# Side-chain changes in a minibinder against a DUF304 protein

The starting design was a helical minibinder of 90 residues, set against a DUF304 domain-containing protein from Myxococcota.

Target sequence: MTQRDLTVTDPVLAASNGGLFKSKRRMAPGRFELTATRIIYYQRSSFWMAFGALGMLLSRLTAGKRALELDLTQIAAIARGKYGFNKNILDVTMRDGVAHRITIERYDDFTTRLRAELARHASLIEDGEQRWKVSA

Starting binder sequence: SDDDDSIESYIKRAIEASKIAAEISKKMIKELLKSKGENFSEENAKKIWDKYAKEAKKKLKKLLSDEDVELVLNWLKNMYIFVYEDLKDQ

Folding the sequences together gives this model.
Amino acid sequence: MTQRDLTVTDPVLAASNGGLFKSKRRMAPGRFELTATRIIYYQRSSFWMAFGALGMLLSRLTAGKRALELDLTQIAAIARGKYGFNKNILDVTMRDGVAHRITIERYDDFTTRLRAELARHASLIEDGEQRWKVSA
Amino acid sequence: SDDDDSIESYIKRAIEASKIAAEISKKMIKELLKSKGENFSEENAKKIWDKYAKEAKKKLKKLLSDEDVELVLNWLKNMYIFVYEDLKDQ
């Protein structure tokens, strides 16, 4: 049995609309789901994003695609970020140094559950206001 | 109703909703630009957003499901924040 088969059946523990920053000023809207093992990002079709609000609405006619999976065991740190007045920003640093900046509209609920799931397998050390290191 | 039954009805409502979003975006950005002379701050930018988000929500609920209103509002918010940050950096 492959690892992929096991992750397909994992229950969703928290979910939120949000987006993945592709650069300093470009964010790809989508949906995030948290399982016991992963943060999964479903990106809305990029074809429709060129058409603004109309494109966002028309993207509902297509299935979102799983575009990013973050293994919870490979997360080295999480922190609350800020972009303008938007404080619903989660910065995730992977153990290999790769960083992801995401928006999570239901920030408090999602990140409270995320910290709980990380703590099941690692020690969380608060390293500042709304910042945690995740020890192996 | 016909929005439950056809993709064409959904597309028509989406076009109308996008016109509403564009109109509100223009008013909101105009007010933000006026604020550069005196009240330009993150706090004031958020107050402007809160006002126009309420207007957008009220108008869009007539055309869209609650989930689709959230999608349009999130698009408006992100576009507005990008404009604010661009103006701040100037």

The binder's first helix lay against a hydrophobic helical patch formed by target Leu54, Leu57 and Leu61, and its second met the loop bearing target Phe85. The third ran from target Arg60 past Met56 and Met27 to Tyr83 and Arg25. All structures and binding effects described here were computational predictions, with no experimental measurement behind them.

Each mutant was built from and compared with the current lead, initially the starting design. Mutations always refer to binder positions.

## Tyr80→Met

This third-helix mutation was predicted to be tolerated, without improving on the lead. Methionine rested against target Phe85 as tyrosine had, suggesting that the contact did not require an aromatic ring.

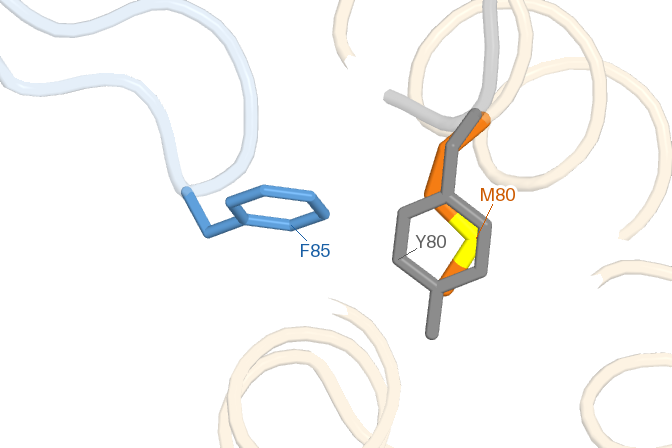
Tyr80→Met beside target Phe85, with the old side chain in gray, the new one in orange and target residues in blue. Here and below, any dashes link polar atoms that lie close in one sampled model; the text goes by what most predictions agree on, which may be fewer bonds.

## Glu67→Tyr

Predicted binding was essentially unchanged. Glutamate, in the third helix, had formed a salt bridge with target Arg60. Tyrosine instead hydrogen-bonded to target Asn17 and Arg44 and lay against Arg31 and Arg60, perhaps only compensating for the lost charge pair.

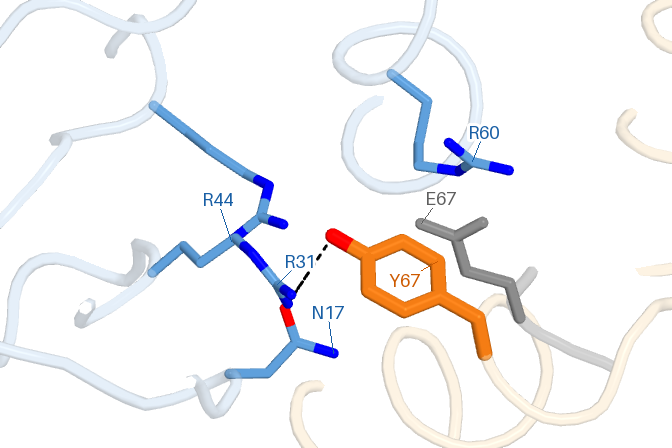
Glu67→Tyr with target Asn17, Arg31, Arg44 and Arg60.

## Asn78→Met

The mutant came out ahead in the prediction and became the current lead. From the third helix, asparagine had reached only target Met27, whereas methionine also met Tyr83, Asn86 and Thr103. A longer, flexible, nonpolar side chain probably filled this partly hydrophobic site better. Nearby, binder Asn74 gained a hydrogen bond to target Glu105, while binder Glu70 lost its bond to target Asn17 and approached the like-charged Glu105.

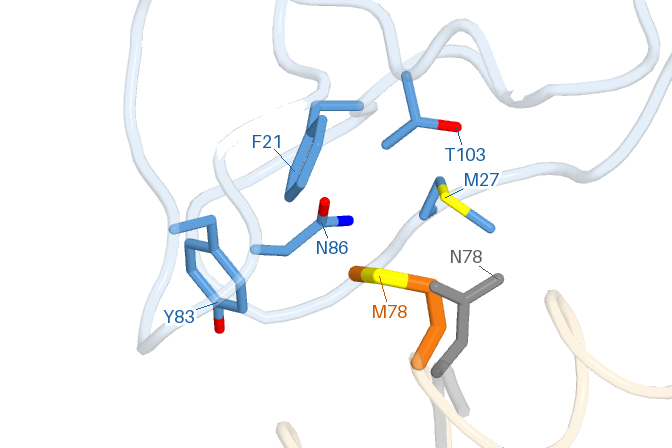
Asn78→Met among target Phe21, Met27, Tyr83, Asn86 and Thr103.

## Ile7→Leu

Predicted affinity stayed about level. Isoleucine in the first helix had only grazed target Leu61, and leucine made fuller contact, apparently too peripheral to matter. The lead kept isoleucine.

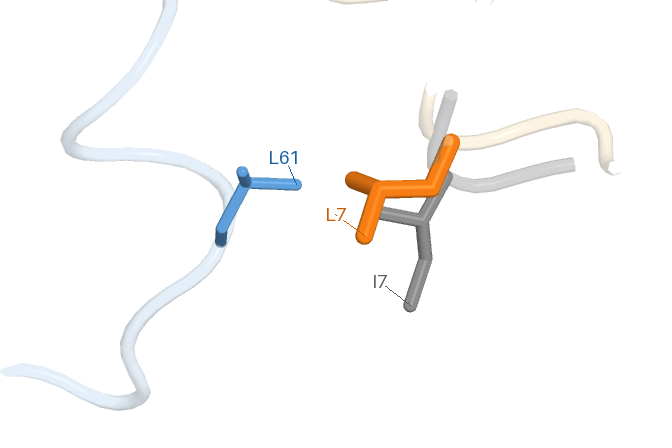
Ile7→Leu next to target Leu61.

## Leu64→Val

Shortening this loop residue was predicted to be tolerated. Leucine had touched target Leu57, while valine made no lasting contact with the target. Other binder residues also covered Leu57, which may have made the loss unimportant.

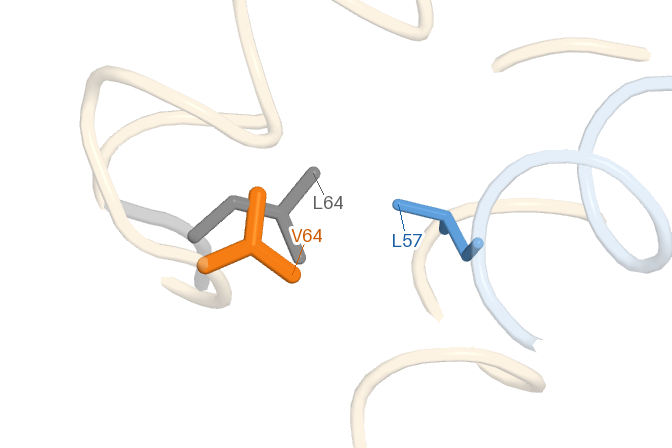
Leu64→Val near target Leu57.

## Glu85→Phe

Predicted binding was stronger, and the mutation was carried forward. Glutamate, late in the third helix, had leaned on target Tyr83; phenylalanine extended the contact to Arg25 and Gly84. An aromatic face plausibly suited the neighboring ring, the flat arginine group and the exposed glycine backbone. The gain came despite binder Glu42 losing its hydrogen bond to the backbone of target Phe85.

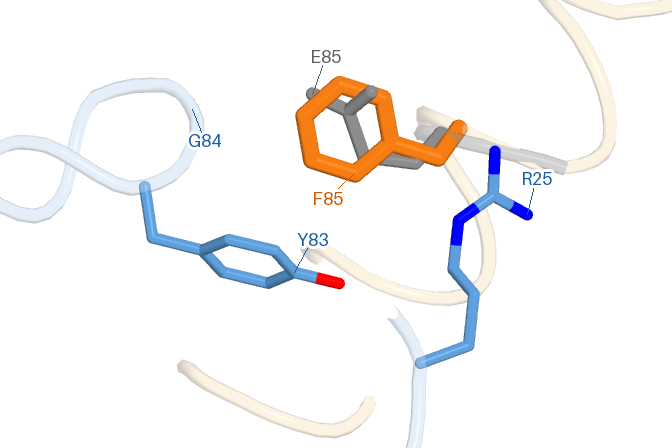
Glu85→Phe with target Arg25, Tyr83 and Gly84.

## Ile81→Leu

This third-helix exchange made little difference to predicted affinity and was not retained. Leucine preserved isoleucine's contacts with target Tyr83 and Phe85 but dropped Asn86, so covering the aromatic residues seemed to count for more than the branching pattern.

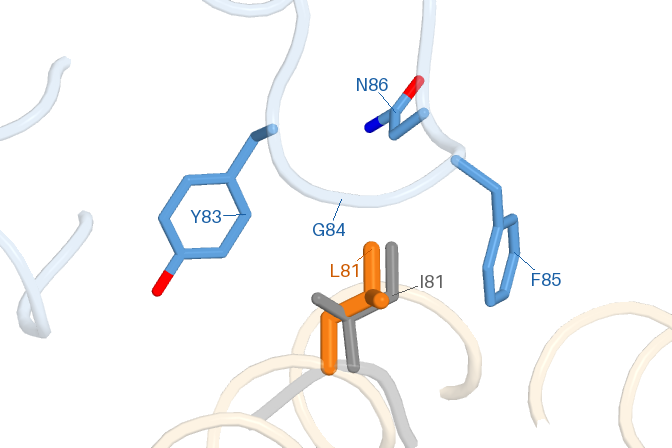
Ile81→Leu against target Tyr83, Gly84, Phe85 and Asn86.

## Ile15→Leu

The mutant drew level with the lead in the prediction. Both side chains reached from the first helix to target Leu54, as might be expected of hydrophobic residues of equal size.

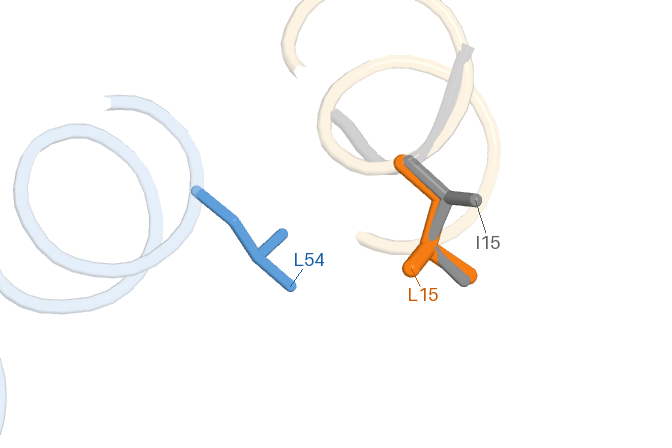
Ile15→Leu beside target Leu54.

## Glu70→Leu and Trp75→Tyr

Together, these third-helix mutations were predicted to be advantageous, and both entered the lead. Glu70 had paired with target Arg106 but also sat near the negative Glu105. Leucine gave up the salt bridge, removed the likely repulsion and lay along Arg106. The smaller Tyr75 maintained tryptophan's contacts with target Gly52, Ala53 and Met56.

Hydrogen bonds appeared from binder Tyr10 to target Arg60 and from the binder Leu71 backbone to target Glu105, while binder Asp86 lost its salt bridge to target Arg25. Neither mutation was tested alone, so the benefit could not be assigned to either.

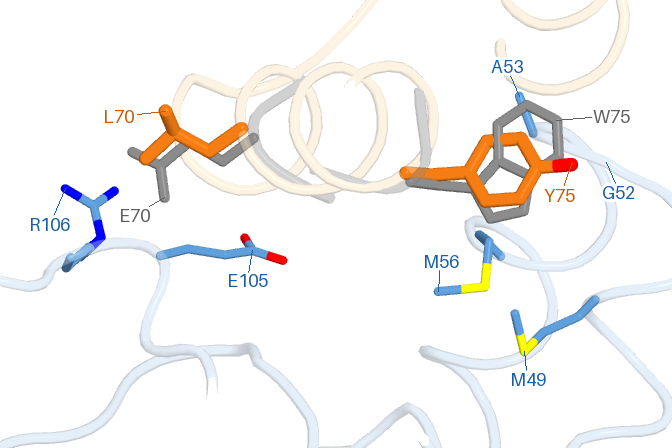
Glu70→Leu and Trp75→Tyr with target Met49, Gly52, Ala53, Met56, Glu105 and Arg106.

## Asp68→Ser

Predicted binding held roughly steady, and the lead was unchanged. Aspartate, in the third helix, had touched target Leu57 and formed a salt bridge with Arg60. Serine offered only a hydrogen bond to Arg60, suggesting that a neutral polar partner sufficed.

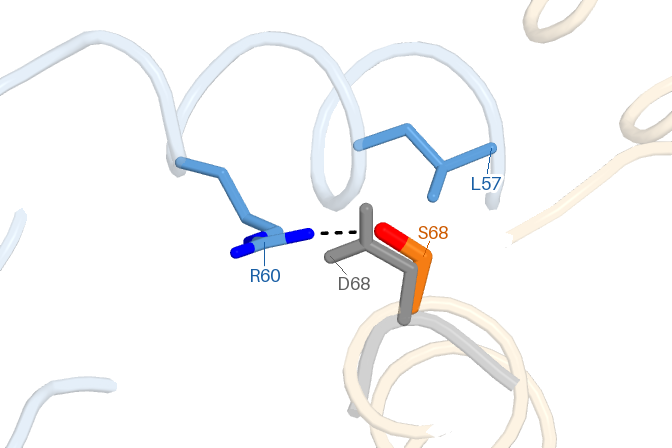
Asp68→Ser near target Leu57 and Arg60.

## Lys46→Met and Lys77→Tyr

Predicted affinity was far lower, and the pair was discarded. Met46, in the second helix, kept lysine's contact with target Phe85. Tyr77, in the third, still met target Phe85 and Asn86 and added hydrogen bonds to the backbone of that loop. Elsewhere, binder Met78 lost a contact the lead made with target Phe21, and binder Ile81 parted from target Asn86. These shifts did not clearly explain so large a decline, and neither mutation could be singled out.

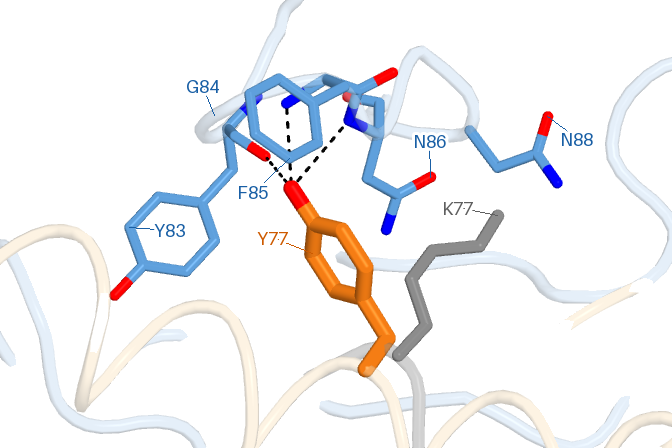
Lys77→Tyr beside target Tyr83, Gly84, Phe85, Asn86 and Asn88.

## Phe82→Leu

This mutation was predicted to be neutral and was not adopted. Phenylalanine in the third helix had only brushed target Arg25 and Tyr83, whereas leucine settled against both and against Met27. Binder Asp86 regained its salt bridge to target Arg25, but binder Met78 left target Phe21, so gains and losses may have cancelled.

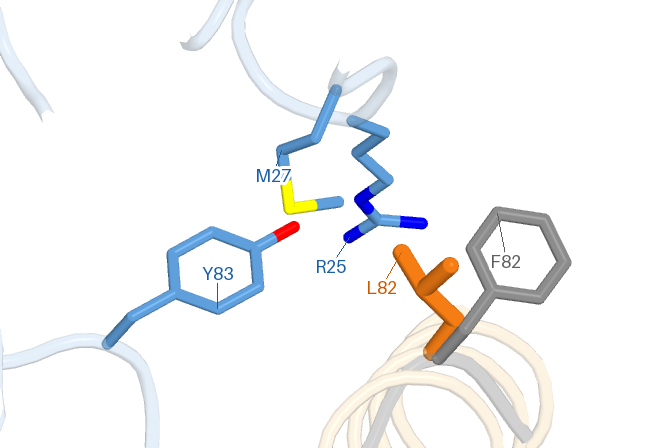
Phe82→Leu with target Arg25, Met27 and Tyr83.

## Ser18→Val

The mutant fell far behind in the prediction. Like serine, valine touched target Ala53 and Leu54 from the first helix, but more distant contacts disappeared: binder Tyr10 and Leu71 lost their hydrogen bonds to target Arg60 and Glu105, and binder Leu70 left target Arg106. A branched side chain may have been too bulky here, shifting the binder despite the hydrophobic surroundings.

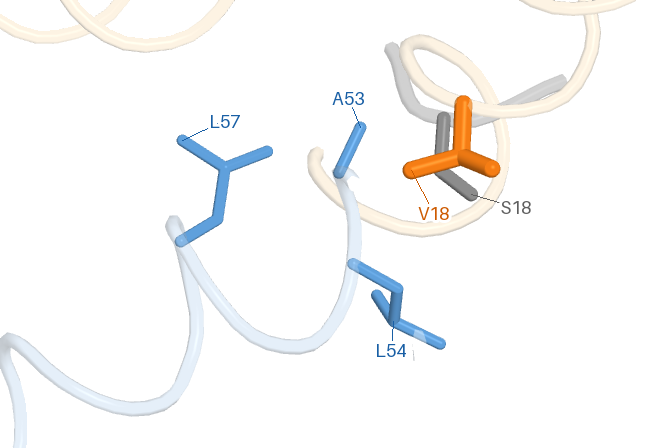
Ser18→Val against target Ala53, Leu54 and Leu57.

## Phe85→Glu

Restoring the binder's original glutamate was predicted to be damaging. It scarcely reached target Arg25, Tyr83 and Gly84, which phenylalanine had covered, and a recovered salt bridge between binder Asp86 and target Arg25 did not compensate. The reversal supported the value of the ring, which stayed in the lead.

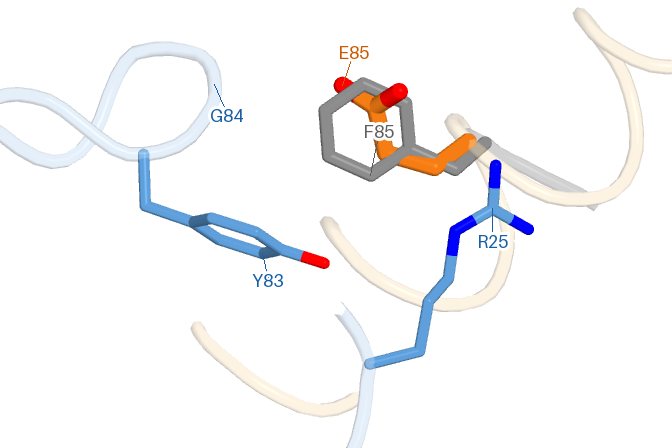
Phe85→Glu with target Arg25, Tyr83 and Gly84.

## Leu64→Ala

Predicted affinity hardly moved. Like valine before it, alanine lost the loop's contact with target Leu57, again implying that this contact contributed little. Leucine remained in the lead.

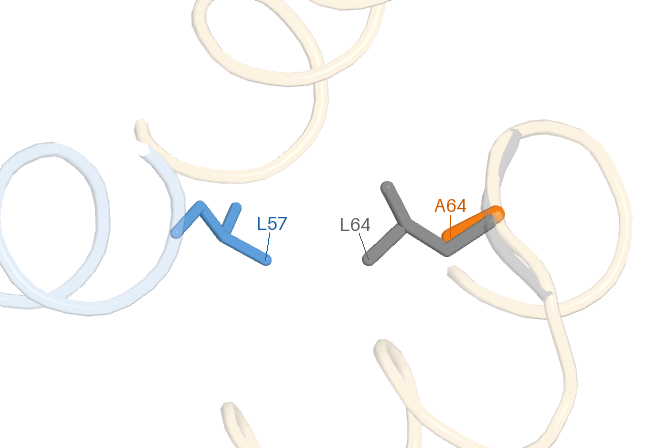
Leu64→Ala near target Leu57.

## Trp49→Leu and Met78→Val

Predicted binding was much weaker for this double mutant. Leu49, in the second helix, still touched target Phe85, as tryptophan had. Val78 barely reached target Met27 and lost methionine's contacts with Phe21, Tyr83 and Thr103. Emptying that site would fit the earlier benefit of methionine, although the smaller residue at 49 may also have contributed.

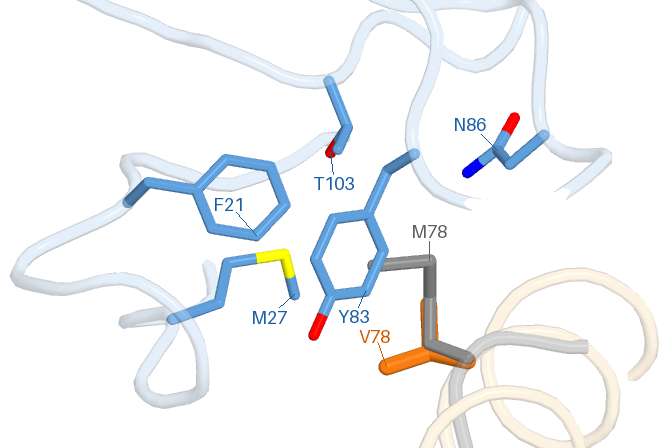
Met78→Val among target Phe21, Met27, Tyr83, Asn86 and Thr103.

## Ile81→Ala and Phe82→Leu

The pair came out behind in the prediction. Alanine kept contact with target Tyr83 but lost Phe85 and Asn86, while Leu82 met only target Arg25. Because Phe82→Leu alone had been tolerated in the same lead, the likelier cause was the loss of hydrophobic bulk at 81.

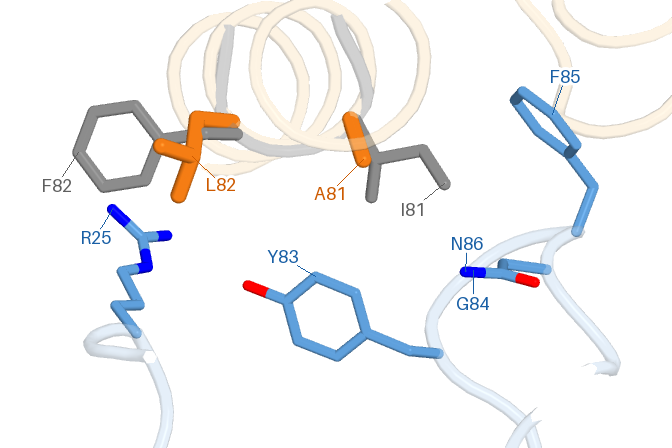
Ile81→Ala and Phe82→Leu with target Arg25, Tyr83, Gly84, Phe85 and Asn86.

## The final design and the target's preferences

The best design combined Glu70→Leu, Trp75→Tyr, Asn78→Met and Glu85→Phe, all in the third helix. Its predicted binding was far stronger than that of the starting design, and its interface was modelled with confidence.

Final binder sequence: SDDDDSIESYIKRAIEASKIAAEISKKMIKELLKSKGENFSEENAKKIWDKYAKEAKKKLKKLLSDEDVLLVLNYLKMMYIFVYFDLKDQ

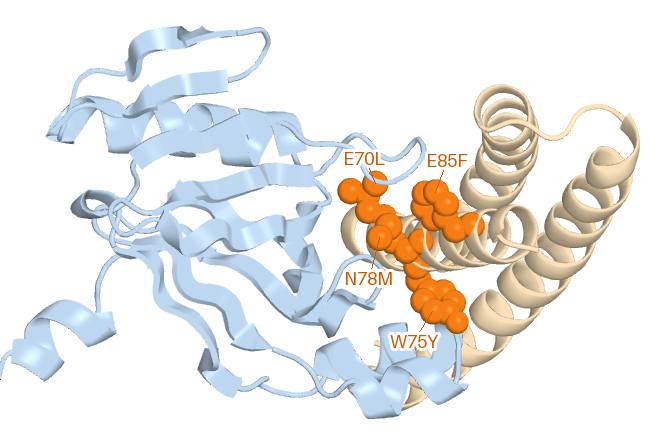
The final complex, with the target in pale blue, the binder in pale orange and side chains that differ from the start as orange spheres.

The predictions favored a third helix carrying a long nonpolar side chain at 78 for target Phe21, Met27, Tyr83 and Thr103, an aromatic ring at 85 for target Arg25, Tyr83 and Gly84, and isoleucine or leucine at 81 for target Tyr83 and Phe85. Leucine at 70, beside target Arg106, and tyrosine at 75, over target Gly52, Ala53 and Met56, were favored as a pair. In the first helix, binder Tyr10, Ala14 and Ile15 covered the target's leucine patch, with small serine preferred at 18. Binder positions 7, 15, 64, 67, 68, 80 and 82 accepted the single replacements tried, without predicted gain.

The predictions argued against valine at 18, glutamate at 85 and, less directly, alanine at 81. They also disfavored Leu49 combined with Val78, and Met46 combined with Tyr77. Overall, they favored close nonpolar and aromatic contact around target Tyr83, while extra hydrogen bonds or salt bridges were no guarantee of improvement.